# Interface edits in a minibinder against a Nostoc deoxynucleoside kinase

The target is a deoxynucleoside kinase from an unclassified Nostoc.

Target sequence: MKLIVFEGIDGSGKTTLWQNLKEDLKNESNIEFIKSPVSPFTSMIKDFWDADIFERFIFFICSNSYFVKTADENKIYVIDRFIYSTFITHVDLANPQNNDLMLNIIKKMNIVCPTMTFLISASKKEVKRRLEERDSNIDNSLDIDKLYSCYYELSLNDGYDNLFGKMKKISNELEQDLQMNIKIIRDAILAET

Starting binder sequence: MKKIIFKRKFESGGNEFQLELYVDEDGDLWAALYNLTEDPDEPIVSFKVADKEETEKFLKRNQ

The two are predicted to dock like this:
């Protein structure tokens, strides 16, 4: 199995890129586009939004593991979020020992190392602007600062820096970036066929 | 006897699933996902979260 991952903060344009690639490659029968969490976890996602941080991590890492256990070994999967988001969105600054525990779980589970991970980024200003268009709740700005730092500025110890596959950072700041980024990502996906 | 820390049930595709976090008889912390419709006794995903010492620290941190 080959696994290509889209990662990035909400508001980076990650899902738009993923959707465009899905449409672009819809006739490639050996390429399957997936969103995390997978079924059956999709039916419970709302129940975990307000759950304890570690309980949410367990929910999402179990989804990641279940996907790999049930995947067709002969396919190319293009997944919207995977173990990087599972870790990053549950980083606990108040309890840093929980972060090491999560990384150790991911390492020991040996779920799968992605073939490639596209880390989709935009400036913090543009991320905040895009999220404000969706939701006018001002308190989201505090969570956005933490999440942005975790997604794009966090350094990992050497024992953990290879868990998430070959990371390629993709800037998605301007409207014209979208078409160029679709082409770059499509060419990279088709090279794995 | 295992001690359940949390348990969540959910349904998908005519199957009932259960996600658990529990402490086993040795004091180790485990996560498990079951498809209760197919096999209530064997998890489809199972892994050790922490050994006894780390489990005790984890439970203190999350009180």
């Amino acid at each position: 199995m080959k696994l290509i991952v889209f990662e990035g903060i909400d508001g980076s344009g990650k899902t738009t890129l993923w959707q465009n690639l899905k449409e672009d490659l819809k006739n490639e029968s050996n390429i399957e586009f997936i969103k995390s969490p997978v079924s059956p976890f999709t039916s419970m996602i709302k129940d975990f939004w307000d759950a304890d941080i570690f309980e949410r991590f367990i929910f999402f890492i179990c989804s990641n593991s279940y996907f790999v256990k049930t995947a067709d070994e002969n396919k190319i999967y293009v997944i919207d979020r995977f173990i990087y988001s599972t870790f990053i969105t549950h980083v606990d600054l108040a309890n840093p020992q929980n972060n090491d525990l999560m990384l150790n779980i991911i390492k020991k589970m040996n779920i799968v190392c992605p073939t490639m991970t596209f880390l989709i980024s935009a400036s913090k200003k543009e991320v905040k602007r895009r999220l404000e268009e969706r939701d006018s709740n001002i308190d989201n700005s505090l969570d956005i600062d933490k999440l942005y730092s975790c997604y794009y500025e966090l350094s990992l110890n050497d024992g953990y820096d290879n868990l998430f596959g070959k990371m390629k950072k993709i800037s998605n700041e301007l409207e014209q970036d979208l078409q160029m980024n679709i082409k770059i990502i499509r060419d990279a996906i088709l090279a794995e066929t | 006897m295992k001690k359940i820390i949390f348990k969540r049930k959910f349904e998908s595709g005519g199957n009932e699933f259960q996600l658990e976090l529990y402490v086993d008889e040795d004091g180790d912390l485990w996560a498990a996902l079951y498809n209760l419709t197919e096999d209530p006794d064997e998890p489809i995903v199972s892994f050790k979260v922490a050994d006894k010492e780390e489990t005790e620290k984890f439970l203190k941190r999350n009180q």

All structures and outcomes here are computed predictions, not laboratory measurements.

## The binder's sheet and helix

Mutant 1 carries F17Y and L19A in the binder's second strand, where Phe17 touches target Pro40 and Leu19 meets target Ile58, Phe59 and Cys62. It ranks far worse than the starting design, which remains the running best. No reliable placement is predicted. Alanine may leave a hydrophobic gap, but the tyrosine could also be responsible.

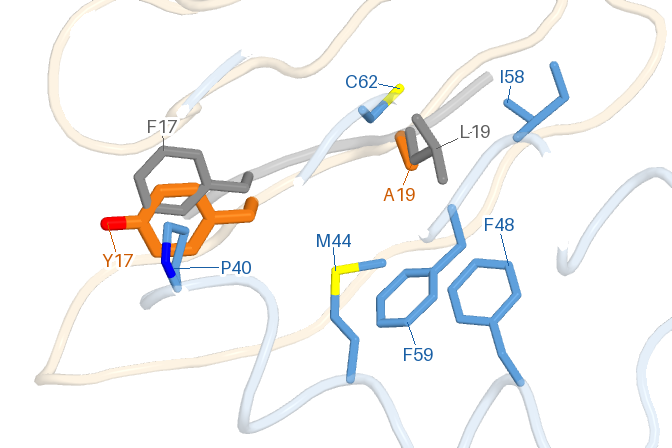
L19A and F17Y (old side chains gray, new orange), with target residues including Pro40, Ile58 and Phe59 in blue. These views use one predicted model apiece and draw its polar contacts as dashes; only those that persist from model to model count as bonds in the text.

Mutant 2 combines R8Q and V49S. Binder Arg8 lies against target Phe48 and pairs with Glu55, while binder Val49 touches target Phe54 and Ile105. The edits are expected to hurt greatly. The complex has no dependable geometry, perhaps because a charge and a nonpolar side chain disappear together.

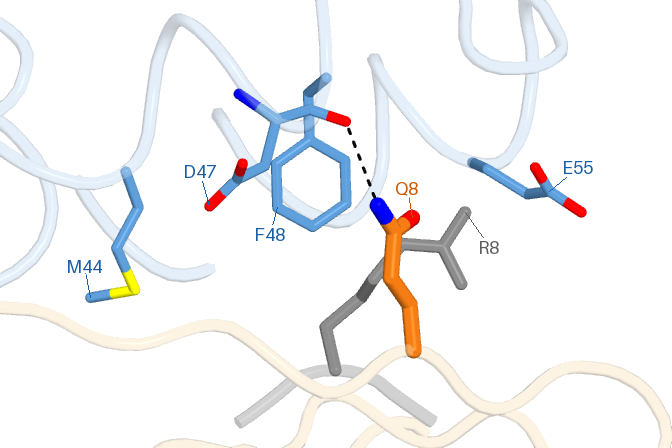
R8Q with target Asp47, Phe48 and Glu55.

Mutant 3 introduces V45H and F58Y. Val45, in the binder's fourth strand, meets target Ser65, Tyr66 and Lys69; Phe58, in its helix, meets target Phe54. This mutant ranks better and becomes the running best. His45 keeps its neighbors and hydrogen-bonds to Ser65, while Tyr58 also reaches target Leu101. Either added contact could explain the gain.

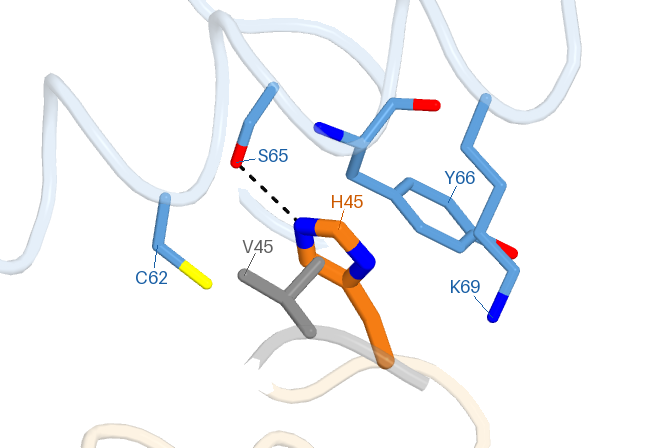
V45H with target Ser65, Tyr66 and Lys69.

In mutant 4, L33A shortens a third-strand leucine touching target Pro40, Phe41 and Tyr66, and Y58M replaces the ring beside target Phe54 and Leu101. The ranking is about level, and neither edit is kept. Ala33 retains only Phe41, and Met58 shifts to target Ile105. New first-strand contacts, including a hydrogen bond from binder Ser12 to the Pro40 backbone, may offset the losses.

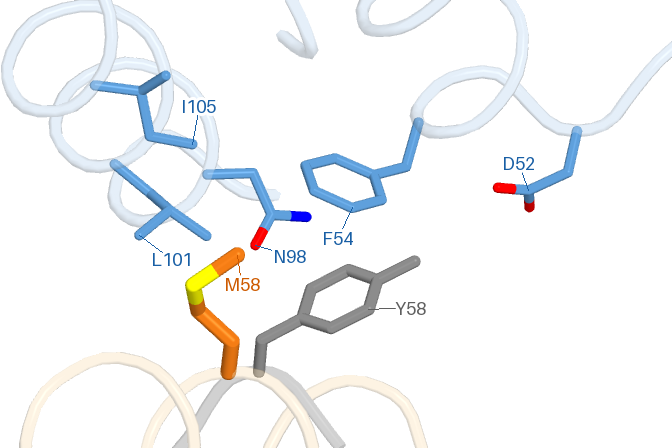
Y58M with target Phe54, Leu101 and Ile105.

## The first two strands

Mutant 5 pairs F6A with F17I. Binder Phe6 rests against target Glu55 and Ile58, and binder Phe17 against target Pro40. It ranks far worse. Ile17 still reaches Pro40, but Ala6 only grazes Glu55, and binder Glu11 loses its backbone hydrogen bond to target Ser43. The missing ring at position 6 is a plausible cause, though it is not isolated.

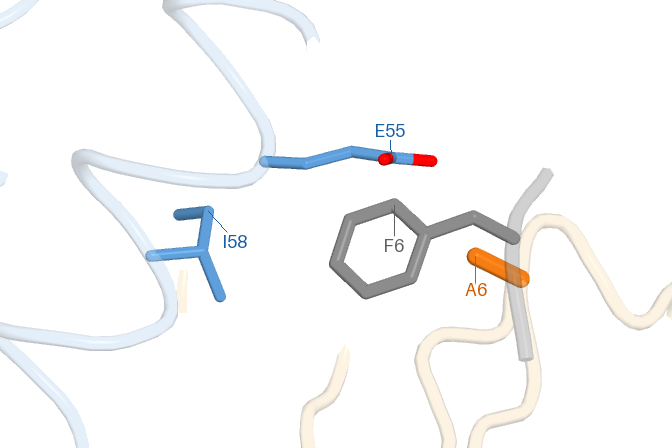
F6A with target Glu55 and Ile58.

Mutant 6 makes F10Y and L19Y, where binder Phe10 touches target Pro40 and Met44, and binder Leu19 touches target Phe59 and Cys62. The pair is expected to help and joins the running best. Tyr10 keeps Met44 and hydrogen-bonds to target Asp47, which also gains a salt bridge from binder Arg8. Tyr19 adds target Phe41, Met44 and Phe48 to leucine's partners. Fuller filling of this hydrophobic patch, with polar bonds at its rim, probably accounts for the improvement.

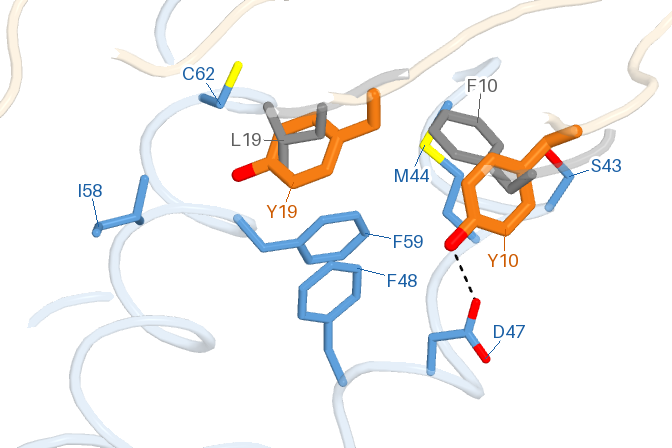
L19Y and F10Y with target Met44, Asp47, Phe48 and Phe59.

## The outer strands and the helix

Mutant 7 carries H45D and E54N. Binder His45 hydrogen-bonds to target Ser65 alongside Tyr66 and Lys69, and the binder's helical Glu54 touches target Leu101. The result ranks far worse. Asn54 keeps Leu101, while Asp45 forms a salt bridge with Lys69 but abandons Ser65 and Tyr66. A charge pair seems a poor substitute for histidine's ring and hydrogen bond.

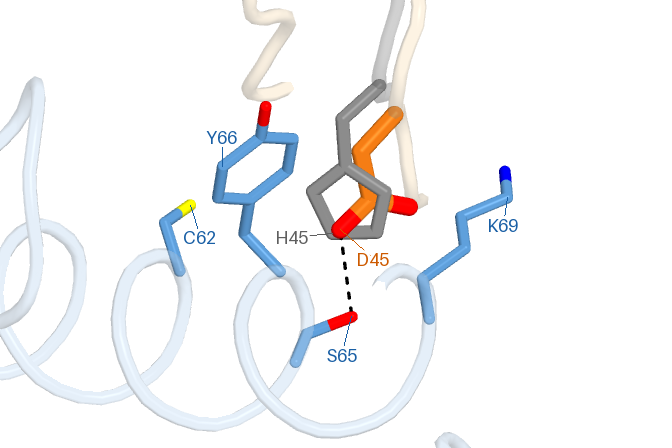
H45D with target Ser65, Tyr66 and Lys69.

In mutant 8, F6W enlarges a ring that now touches target Phe48, and R61Y replaces a helical arginine paired with target Asp52. These edits are expected to hurt. Trp6 adds target Asp47, and Tyr61 turns to target Asn95 and Asn98. The cost may lie in losing both the Asp52 salt bridge and binder Tyr58's hydrogen bond to target Glu55.

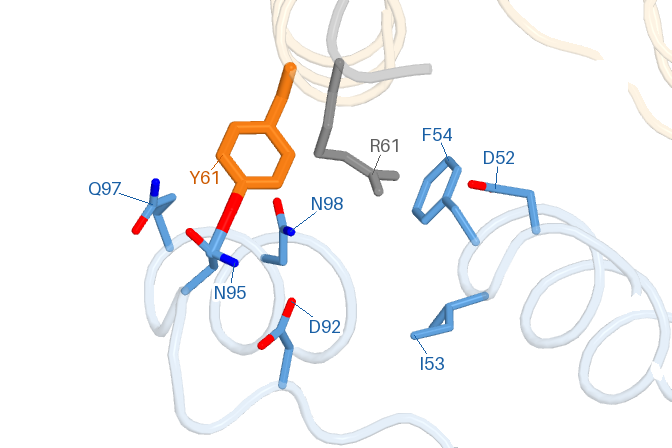
R61Y with target Asp52, Asn95 and Asn98.

Mutant 9 alters the first strand with F6S and E11D. Binder Phe6 contacts target Phe48, whereas binder Glu11 only brushes target Ser43. It ranks worse. Ser6 hydrogen-bonds to target Glu55, binder Tyr58 loses its own bond to that residue, and Asp11 finds no lasting partner. The new polar contact apparently does not repay the loss of the ring.

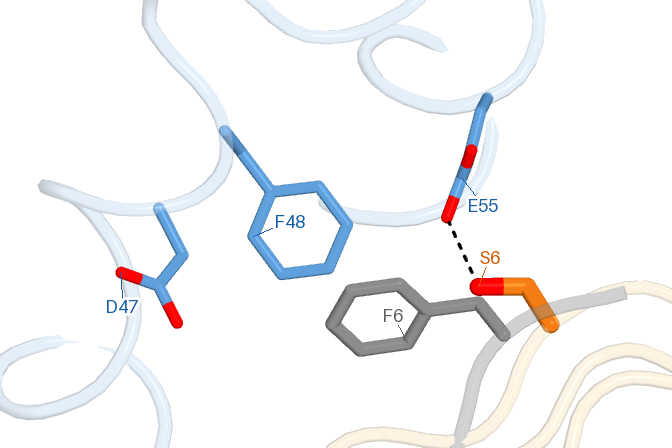
F6S with target Asp47, Phe48 and Glu55.

Mutant 10 places Y58F and N62R in the helix. Binder Tyr58 touches target Phe54 and hydrogen-bonds to Glu55; binder Asn62 scarcely reaches target Asp52 and Glu55. The ranking is essentially unchanged, so the running best stands. Arg62 forms salt bridges with both acids, while Phe58 trades Glu55 for target Leu101. Gain and loss may cancel.

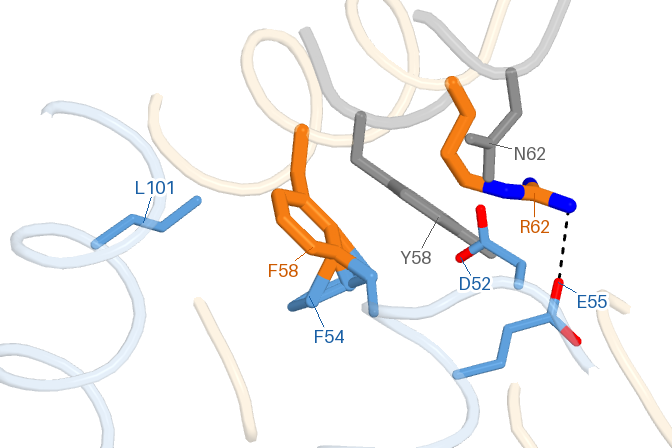
Y58F and N62R with target Asp52, Phe54 and Glu55.

Mutant 11 combines A31V, at a third-strand alanine grazing target Ile58, with E54L, at the glutamate beside target Leu101. The pair is expected neither to help nor to hurt, and is dropped. Val31 reaches target Cys62 and Leu54 adds target Ile105, but binder Phe47 loses target Ile61. The added nonpolar surface may largely redistribute contact.

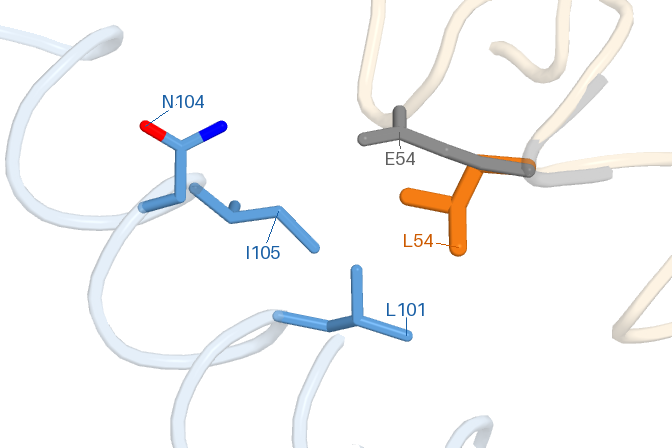
E54L with target Leu101, Asn104 and Ile105.

Mutant 12 makes K9T and N62R. Binder Lys9 has no persistent target partner, and binder Asn62 sits at the fringe of target Asp52 and Glu55. It ranks better, and both edits enter the running best. Arg62 forms a salt bridge with Glu55, while Thr9 stays off the target. Arginine may pay off here because Tyr58 is retained, unlike in mutant 10, although Thr9 could contribute in ways the contacts do not explain.

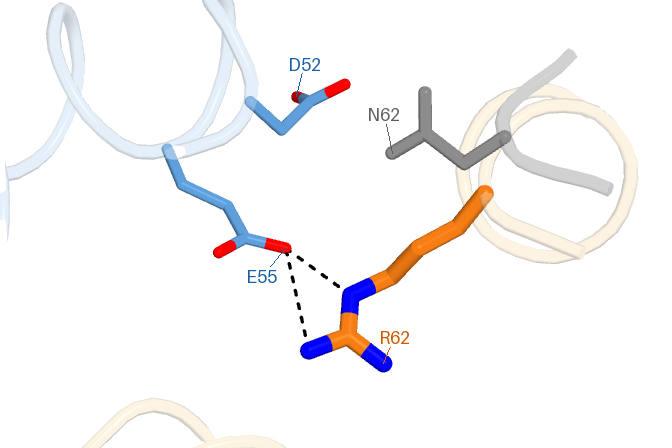
N62R with target Asp52 and Glu55.

## The inner strands and their neighbors

In mutant 13, L29Y replaces a third-strand leucine lightly touching target Phe54 and Ile58, and Y58K replaces the tyrosine engaging target Phe54 and Glu55. Together they are expected to hurt badly. Tyr29 settles against Phe54 and Ile58, but binder Leu21 loses Ile58, and Lys58 keeps only Phe54. Crowding by the new ring, or a charge beside a hydrophobic surface, could be the cause.

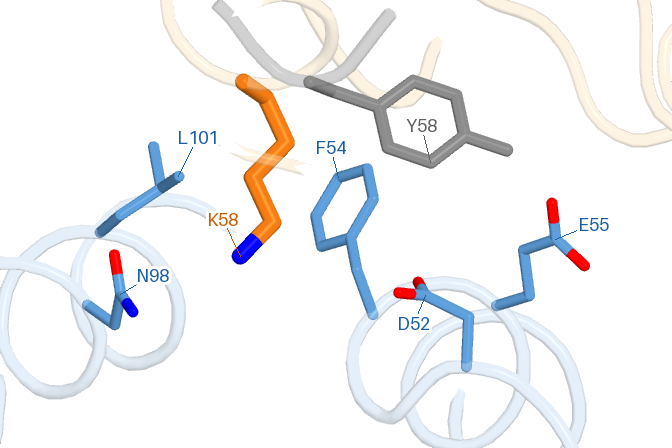
Y58K with target Phe54, Glu55 and Leu101.

Mutant 14 carries L33K and R61K. Binder Leu33 sits among target Pro40, Phe41 and Tyr66, while binder Arg61 now only skims target Phe54 and Asn98. It ranks far worse. The prediction gives no trustworthy arrangement. Since R61K preserves charge, burying lysine among the target's rings is the likelier problem.

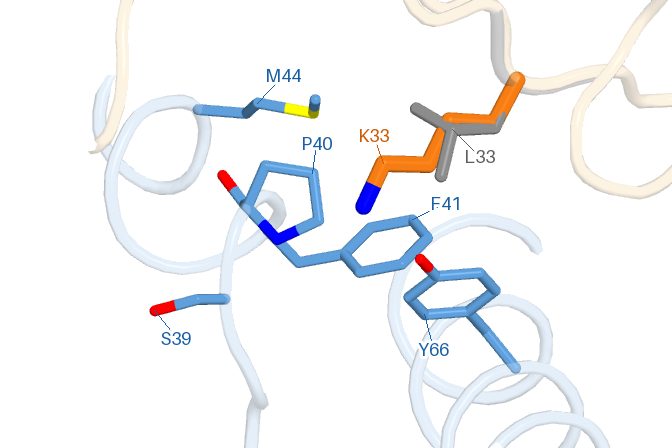
L33K laid onto the earlier design's pose, with target Pro40, Phe41 and Tyr66.

Mutant 15 edits the same residues, with the same initial contacts, through L33F and R61E. This pair also ranks far worse. Phe33 keeps target Phe41 but exchanges Pro40 and Tyr66 for Met44, and Glu61 hardly reaches the target. Binder Arg8 and Tyr10 lose their bonds to target Asp47. The larger ring may displace the sheet, though the charge reversal could also matter.

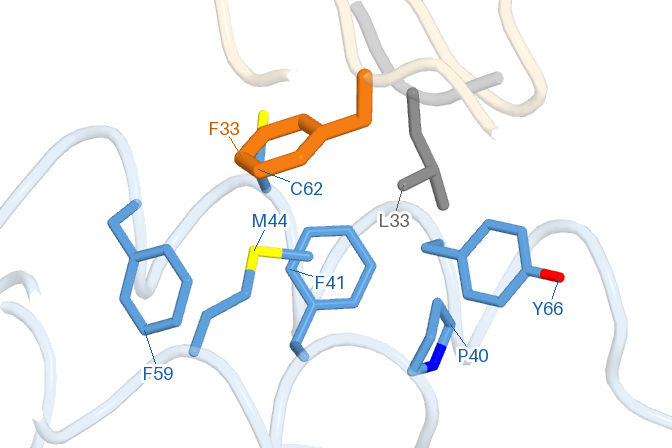
L33F with target Pro40, Phe41, Met44 and Tyr66.

Mutant 16 combines F6M and Y19W. Binder Phe6 touches target Phe48, and binder Tyr19 spans target Phe41, Met44, Phe48, Phe59 and Cys62. It ranks worse. Met6 keeps Phe48 and adds target Glu55; Trp19 gains target Ile58 but loses Met44 and Cys62. Tryptophan may fit this patch less well than tyrosine, but its effect cannot be separated from that of F6M.

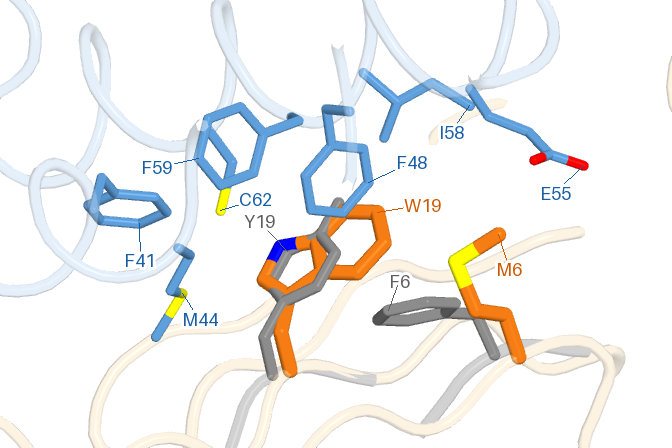
Y19W and F6M with target Phe41, Met44, Phe48 and Cys62.

## The whole interface

The best design overall is mutant 12, which carries K9T, F10Y, L19Y, V45H, F58Y and N62R. It ranks far better than the start, and its interface is predicted with confidence.

Final binder sequence: MKKIIFKRTYESGGNEFQYELYVDEDGDLWAALYNLTEDPDEPIHSFKVADKEETEKYLKRRQ

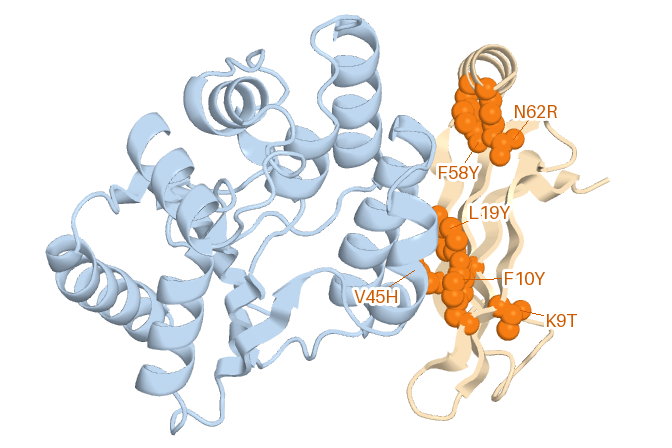
The final complex, with the target pale blue, the binder pale orange and side chains that differ from the start as orange spheres.

Because the edits come in pairs, preferences at single positions are inferences. The predictions favor a hydrophobic center: binder Tyr19 across the target patch around Phe41, Met44 and Phe59, supported by binder Phe6, Phe17 and Phe47 and a modest nonpolar side chain at position 33. At the rim they favor rings that also hydrogen-bond, with binder Tyr10 facing target Asp47, binder His45 facing target Ser65, and binder Tyr58 facing target Glu55. Binder arginines at 8 and 62 complement those two target acids.

The predictions disfavor mutants that replace binder Phe6 or Arg61, put alanine or tryptophan at 19, bring charge or extra bulk to 33, or place aspartate at 45 or lysine at 58.